User: The target is a DUF11 domain-containing protein from Sphingomonadaceae, possibly just one domain of it: MKRKLALAGMAAWAMIAPAAMAKPDLRVERQMFVERVHTDINGRHRRILASASRAAPGDQLVFVVHWRNEGSEPVQGIALTNPVPRGALLTEADPAMQVSVDGGTRWGRLEDLWLPTPLGGARRAVPADITHLRWAMPSRLSPGETARLSYRAMMR

The starting design is a 63-residue minibinder: FIYISPEDYRRAAAEARRRRGDNPDDDDIEIFYAVLKDIDGRLWDVEYTLIDGDVVILDAKLR

The two are predicted to dock like this:
Amino acid sequence: MKRKLALAGMAAWAMIAPAAMAKPDLRVERQMFVERVHTDINGRHRRILASASRAAPGDQLVFVVHWRNEGSEPVQGIALTNPVPRGALLTEADPAMQVSVDGGTRWGRLEDLWLPTPLGGARRAVPADITHLRWAMPSRLSPGETARLSYRAMMR
Amino acid sequence: FIYISPEDYRRAAAEARRRRGDNPDDDDIEIFYAVLKDIDGRLWDVEYTLIDGDVVILDAKLR
């Protein structure tokens, strides 16, 4: 636990200042690419990742998530989470990845997750229900280093 | 996660940098293909790209 600063309290309610730590040490960014086949002027075909600010239904997407340690201490042994963008359906399984269908409360493999139905029963979760992804950090991340992961999806 | 051996990681990055030297616009947009060894000695057919000088694995299949 980082320390709380008793922000010291002047007004009586000042002790209810945020109990949370002051800053995150890990910066998270996500890039979205559309995978395309590019044919150059010589007729050669290449698969490329094109930067995209929006995706159309049916697009094959590659997301690259970056976690940069902006702190002064090494980081390890934590879970890396990322919300799934609205409209994206994961298209590949990763045995090391867990998912949540309820906003990050329960985690597991998609096939092990269930959701309540309006009639009081339960149904199996499907890829469209996924709200969040989670990976174990694979290695120690030194100050200034970035861990990168990718996942594939299709735009609905 | 696939943990590529340090030697093969360096080799993959070096190959991508060499290709980038031939096309200096944006090396994170080209997809590279290689057979890479993981830390347990297993061989993978890997698709990867280079982002900020580091290898990013996009897909991998055990051989």

Where does it sit?

Advisor: Mostly against the target's strands, where nonpolar Leu49 and Val64 lie among positively charged Arg46, Arg47, Arg148 and Arg152. The binder's N-terminus reaches Pro138 in a target loop. Every structure and outcome here is a model's prediction, with nothing measured in an assay.

User: What does Leu58→Thr do in the binder's third strand?

Advisor: Computed binding goes down sharply. Leu58 rests against target Leu49, and with threonine the binder cannot be placed reliably. A longer nonpolar side chain may be needed.

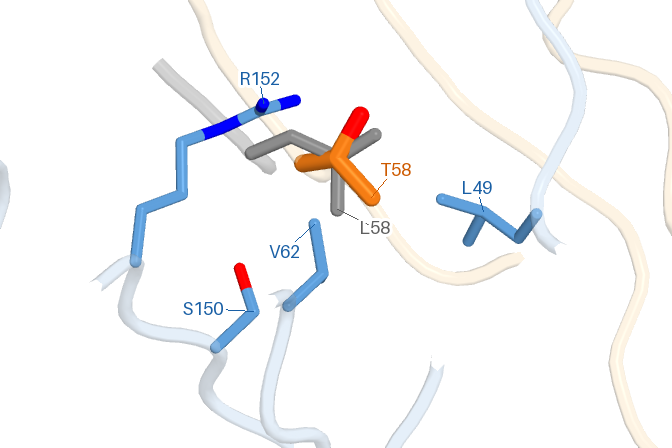
Leu58→Thr, old side chain gray and new orange, with target Leu49, Val62, Ser150 and Arg152 in blue. These views use one predicted model apiece and draw its polar contacts as dashes; the discussion ignores those that don't recur across predictions.

User: And Ile31→Ser?

Advisor: Predicted binding is greatly reduced. From a loop, Ile31 nestles against target Glu35, Arg47, Ile48 and Leu49. Serine leaves the pose uncertain, probably because it is too small and polar to cover that patch.

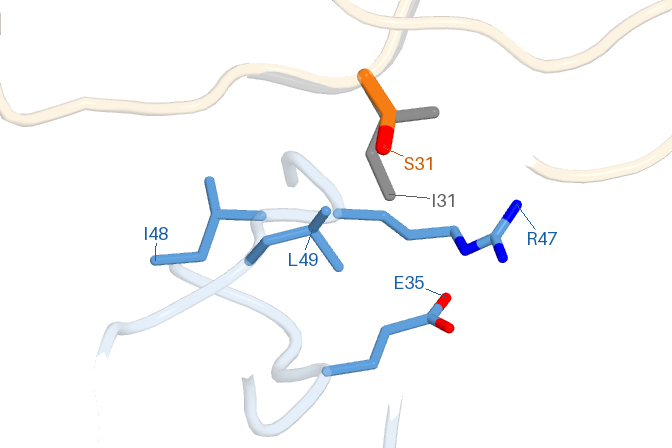
Ile31→Ser, laid onto the earlier pose, with target Glu35, Arg47, Ile48 and Leu49.

User: What about Ile57→Gln?

Advisor: Predicted binding is essentially unchanged. This third-strand position hydrogen-bonds to target Ser150 through its backbone, which either residue can supply. Elsewhere, binder Arg20 nears the like-charged target Arg46, and binder Leu58 leaves target Leu49. The starting design remains the baseline.

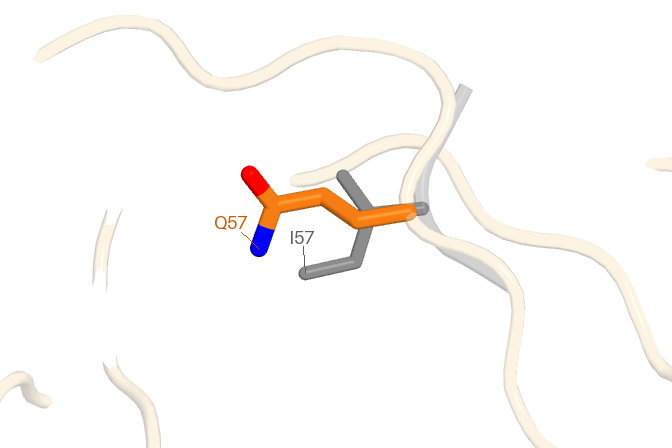
Ile57→Gln, with the old binder laid onto the new pose.

User: How does Asp52→Trp fare?

Advisor: It is inferior by the score. This loop aspartate has no steady target partner, and the variant has no dependable pose, so contacts do not explain the drop.

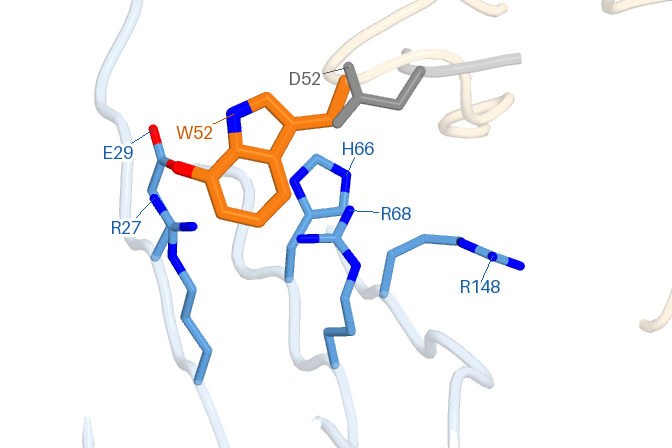
Asp52→Trp with target Arg27, Glu29, His66, Arg68 and Arg148.

User: What happens with Tyr33→Asp?

Advisor: Computed binding goes up, and this becomes the baseline. In the first strand, tyrosine's hydrogen bond to target Arg47 gives way to a salt bridge, plausibly a better match for that positive charge. The pose also shifts, bringing binder Glu30 against target Arg46 and drawing binder Leu58 off target Leu49.

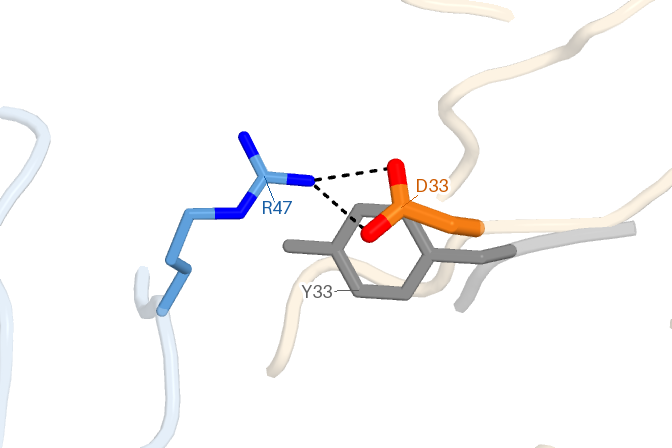
Tyr33→Asp with target Arg47.

User: And Glu30→Leu, in the nearby loop?

Advisor: Predicted binding is reduced. Glutamate lies against target Arg46 and forms a salt bridge with it, whereas leucine only grazes that area. Binder Asp33 and Asp52 also lose their bridges to target Arg47 and Arg148. The lost charge pairs seem to outweigh a new contact between binder Phe1 and target Leu80.

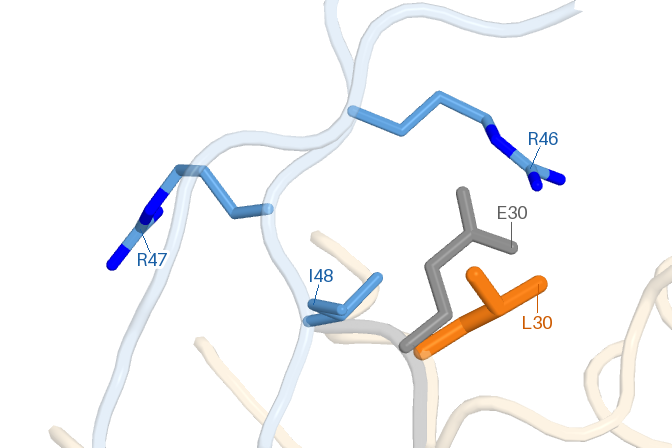
Glu30→Leu with target Arg46, Arg47 and Ile48.

User: What does Tyr3→Arg do?

Advisor: It is superior by the score and is carried forward. Tyrosine in this loop touches target Pro138, while arginine has no lasting partner. As the pose shifts, binder Phe1 meets target Leu80 and binder Glu47 settles against target Arg47, though binder Glu30 loses its packing with target Arg46 and binder Asp52 its bridge to target Arg148. The benefit may therefore be indirect.

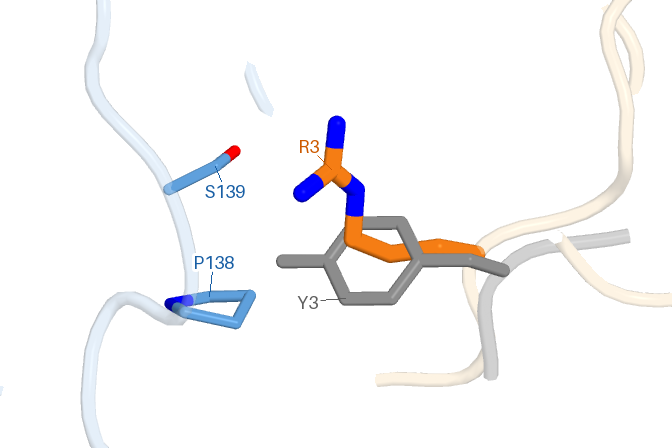
Tyr3→Arg with target Pro138 and Ser139.

User: How about Leu58→Gly?

Advisor: Computed binding goes down steeply. In this baseline, Leu58 only brushes target Val62, Ser150 and Arg152, yet glycine leaves no trustworthy pose. Removing the side chain and loosening the backbone may destabilize the strand.

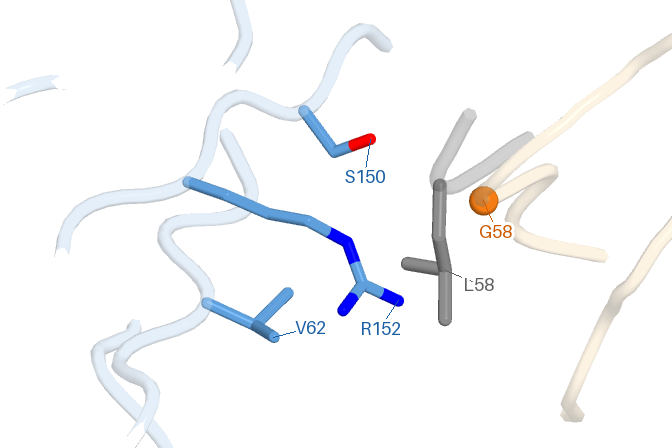
Leu58→Gly with target Val62, Ser150 and Arg152.

User: And Arg3→Phe?

Advisor: That variant is far inferior by the score. Phenylalanine restores the contact with target Pro138 that arginine lacks, but binder Phe1 loses target Leu80. Like tyrosine, it may hold the binder in a less favorable position, so an extra contact need not help.

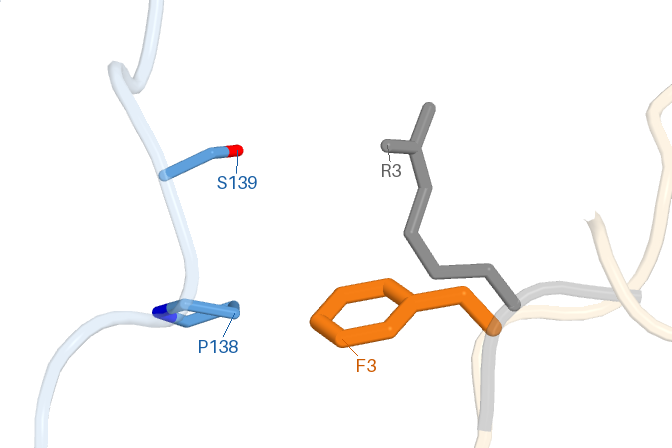
Arg3→Phe with target Pro138 and Ser139.

User: What comes of Glu47→His, in the second strand?

Advisor: Predicted binding is reduced. Glutamate forms salt bridges with target Arg47 and Arg152, while histidine only touches and hydrogen-bonds to the former. Binder Asp33 loses its bridge too. New links from binder Leu58's backbone to target Ser150 and from binder Asp59 to target Arg152 apparently fail to compensate.

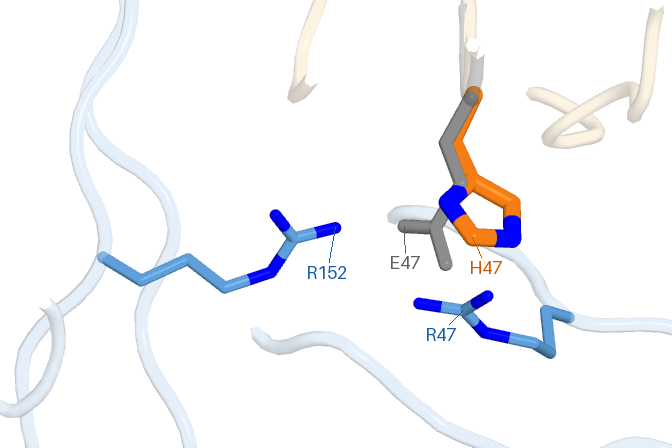
Glu47→His with target Arg47 and Arg152.

User: And Glu47→Tyr at the same position?

Advisor: Computed binding goes down a long way. The glutamate that pairs with both target arginines is gone, and no clear pose emerges. Together, these two rounds suggest that negative charge matters here.

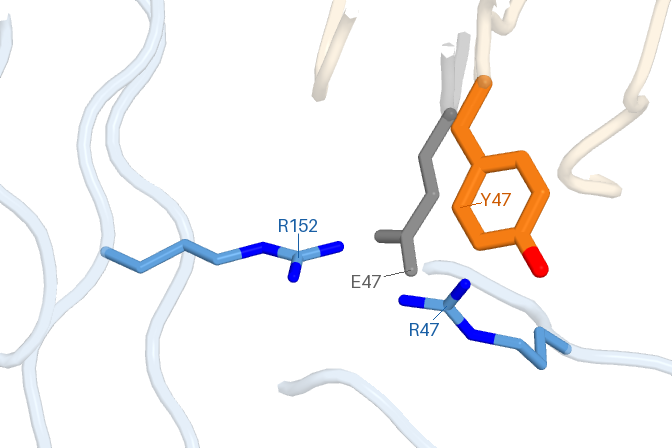
Glu47→Tyr with target Arg47 and Arg152.

User: How does Thr49→Val compare?

Advisor: Predicted binding is improved, and the substitution joins the baseline. On the second strand, threonine scarcely reaches target Leu49, whereas valine sits against it. Swapping a hydroxyl for a methyl probably suits that nonpolar neighbor. The gain comes although binder Asp26 loses a bridge to target Arg46 and binder Ile29 its packing against target Leu49.

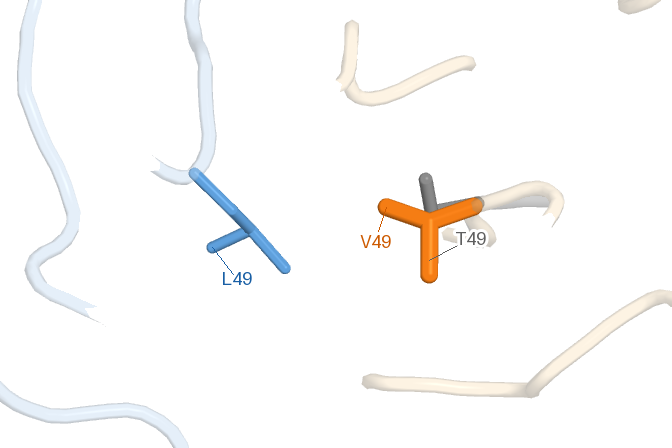
Thr49→Val with target Leu49.

User: What about Leu58→Met?

Advisor: It is about level by the score, so leucine stays. Where leucine merely skims the surface, methionine lies against target Leu49 and Val62, and binder Val56 gains target Leu149. A similarly sized nonpolar side chain appears acceptable, without clear benefit from the added contacts.

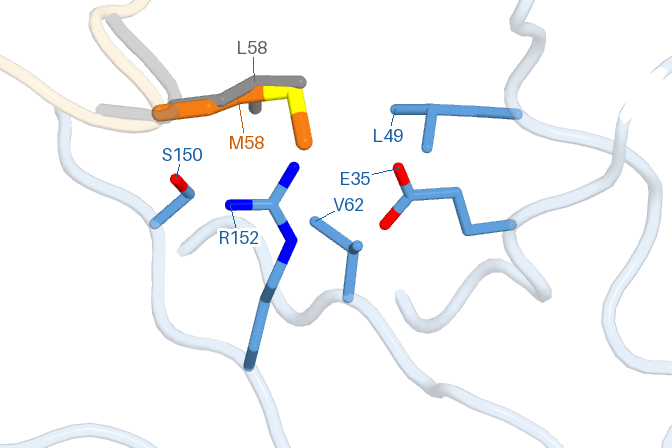
Leu58→Met with target Glu35, Leu49, Val62, Ser150 and Arg152.

User: And Leu58→Glu?

Advisor: Predicted binding is severely reduced. Leucine's light contacts give way to an uncertain placement. Although target Arg152 is close, so are its nonpolar Val62 and acidic Glu92, which may make a negative charge unwelcome.

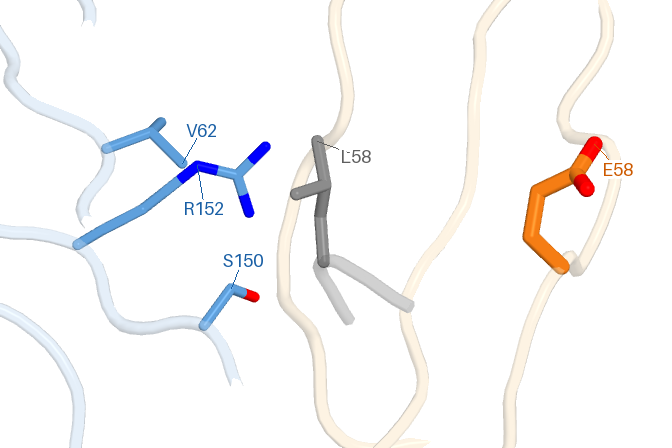
Leu58→Glu, laid onto the earlier pose, with target Val62, Ser150 and Arg152.

User: What does Phe1→Leu do at the N-terminus?

Advisor: Predicted binding is practically unchanged, and the baseline keeps phenylalanine. Both residues lean on target Pro138 and Leu149, suggesting that an aromatic ring is optional. Binder Asp28 also picks up a salt bridge to target Arg54.

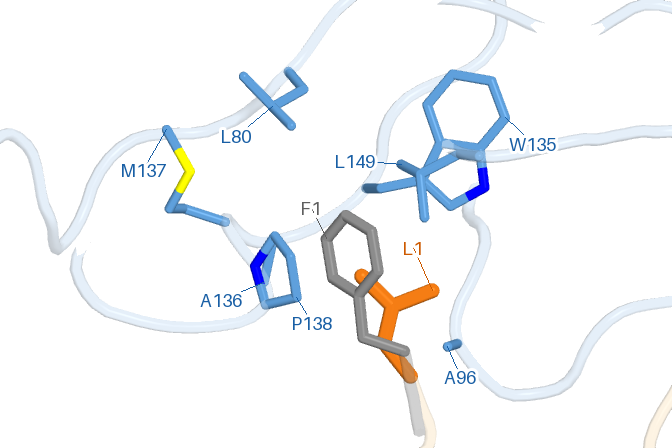
Phe1→Leu with target residues including Leu80, Pro138 and Leu149.

User: How does Ile31→Trp turn out?

Advisor: Computed binding goes down. Tryptophan keeps isoleucine's contacts, including the backbone hydrogen bond to target Arg47, and adds target Val62 and Arg152. Contacts alone do not explain the decline, though the large ring may fit less comfortably.

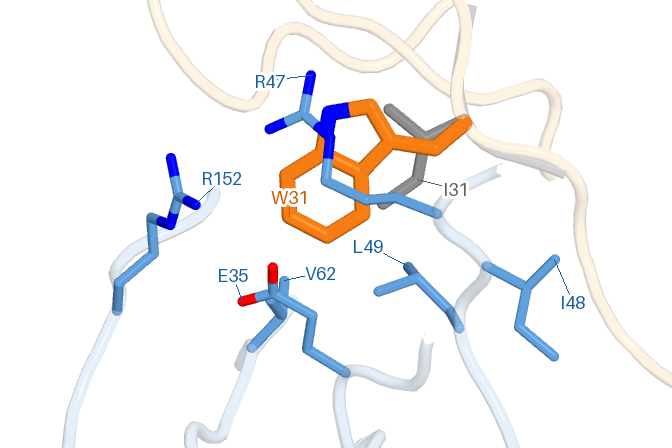
Ile31→Trp with target Glu35, Arg47, Ile48, Leu49, Val62 and Arg152.

User: And Val56→Trp, in the third strand?

Advisor: By the score, it is far inferior. Both residues touch target Val64 and Arg148. Tryptophan also reaches target His66, and binder Leu58 gains a backbone hydrogen bond to target Ser150, but binder Ile51 loses target Val64. The added bulk may wedge that neighbor away.

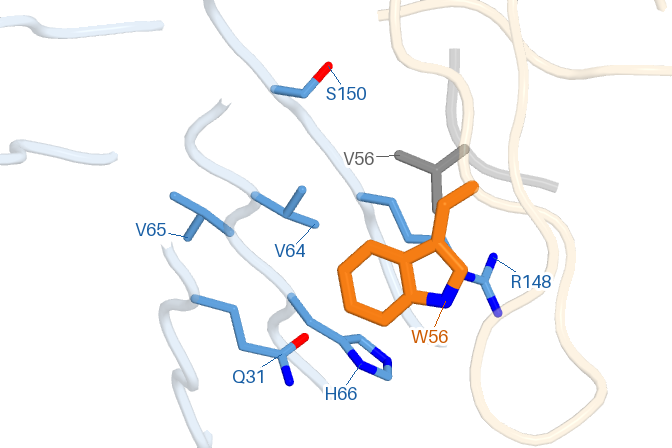
Val56→Trp with target residues including Val64, His66 and Arg148.

User: What happens with Asp59→Tyr?

Advisor: Predicted binding is much reduced. This third-strand aspartate sits near target Glu92, so removing its charge might seem helpful, yet tyrosine yields no reliable pose. The contacts leave the cause open.

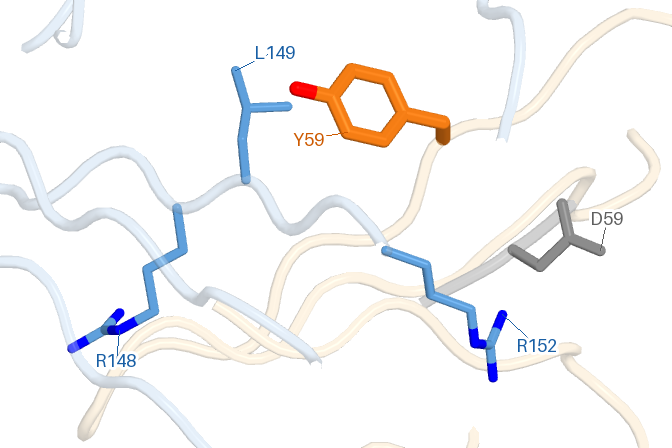
Asp59→Tyr, laid onto the earlier pose, with target Arg148, Leu149 and Arg152.

User: How about Leu58→His?

Advisor: Computed binding goes down heavily. Histidine engages more than leucine does, pressing against target Val62 and Arg152 and hydrogen-bonding to target Ser150 and Arg152. Since only methionine matches leucine here, the position seems to need a sizable nonpolar side chain more than extra polar bonds.

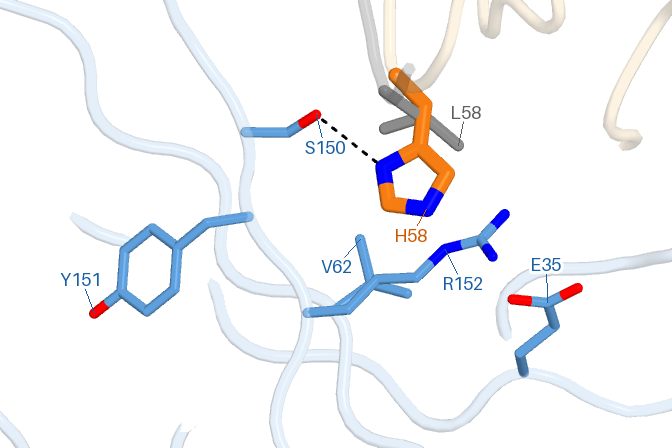
Leu58→His with target Glu35, Val62, Ser150, Tyr151 and Arg152.

User: Which design ranks highest overall?

Advisor: The baseline carrying Tyr3→Arg, Tyr33→Asp and Thr49→Val, which is far superior to the start by the score and has a confidently predicted interface.

Its sequence is: FIRISPEDYRRAAAEARRRRGDNPDDDDIEIFDAVLKDIDGRLWDVEYVLIDGDVVILDAKLR

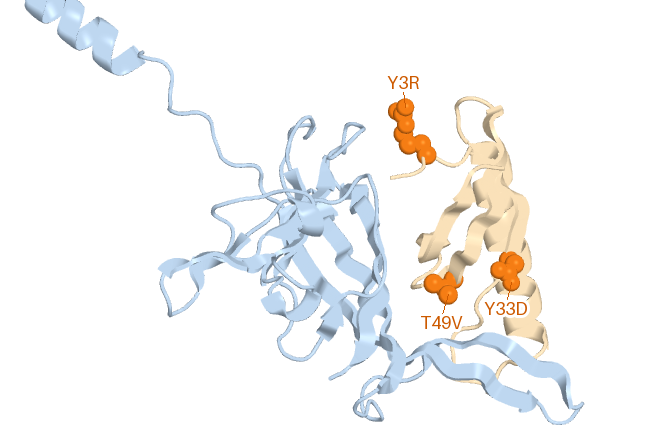
The final complex, target pale blue and binder pale orange, with side chains that differ from the start as orange spheres.

User: What does this target want from a binder?

Advisor: The predictions favor a compact nonpolar center: binder Ile31 and Val49 against target Leu49, and binder Ile51 and Val56 against target Val64. Backbone hydrogen bonds join binder Ile29, Ile31 and Ile57 to target Leu49, Arg47 and Ser150, respectively.

Around that center, they favor acidic side chains facing the target's arginines. Binder Glu30 pairs with target Arg46, binder Asp33 with target Arg47, binder Glu47 with target Arg47 and Arg152, and binder Asp54 with target Arg148.

Elsewhere on the binder, they favor phenylalanine or leucine at position 1, arginine over tyrosine or phenylalanine at 3, and leucine or methionine at 58. They disfavor replacing the acids at 30 and 47, serine at 31, glycine or polar residues at 58, and bulky aromatics at 31, 52, 56 and 59, even where these touch more of the target.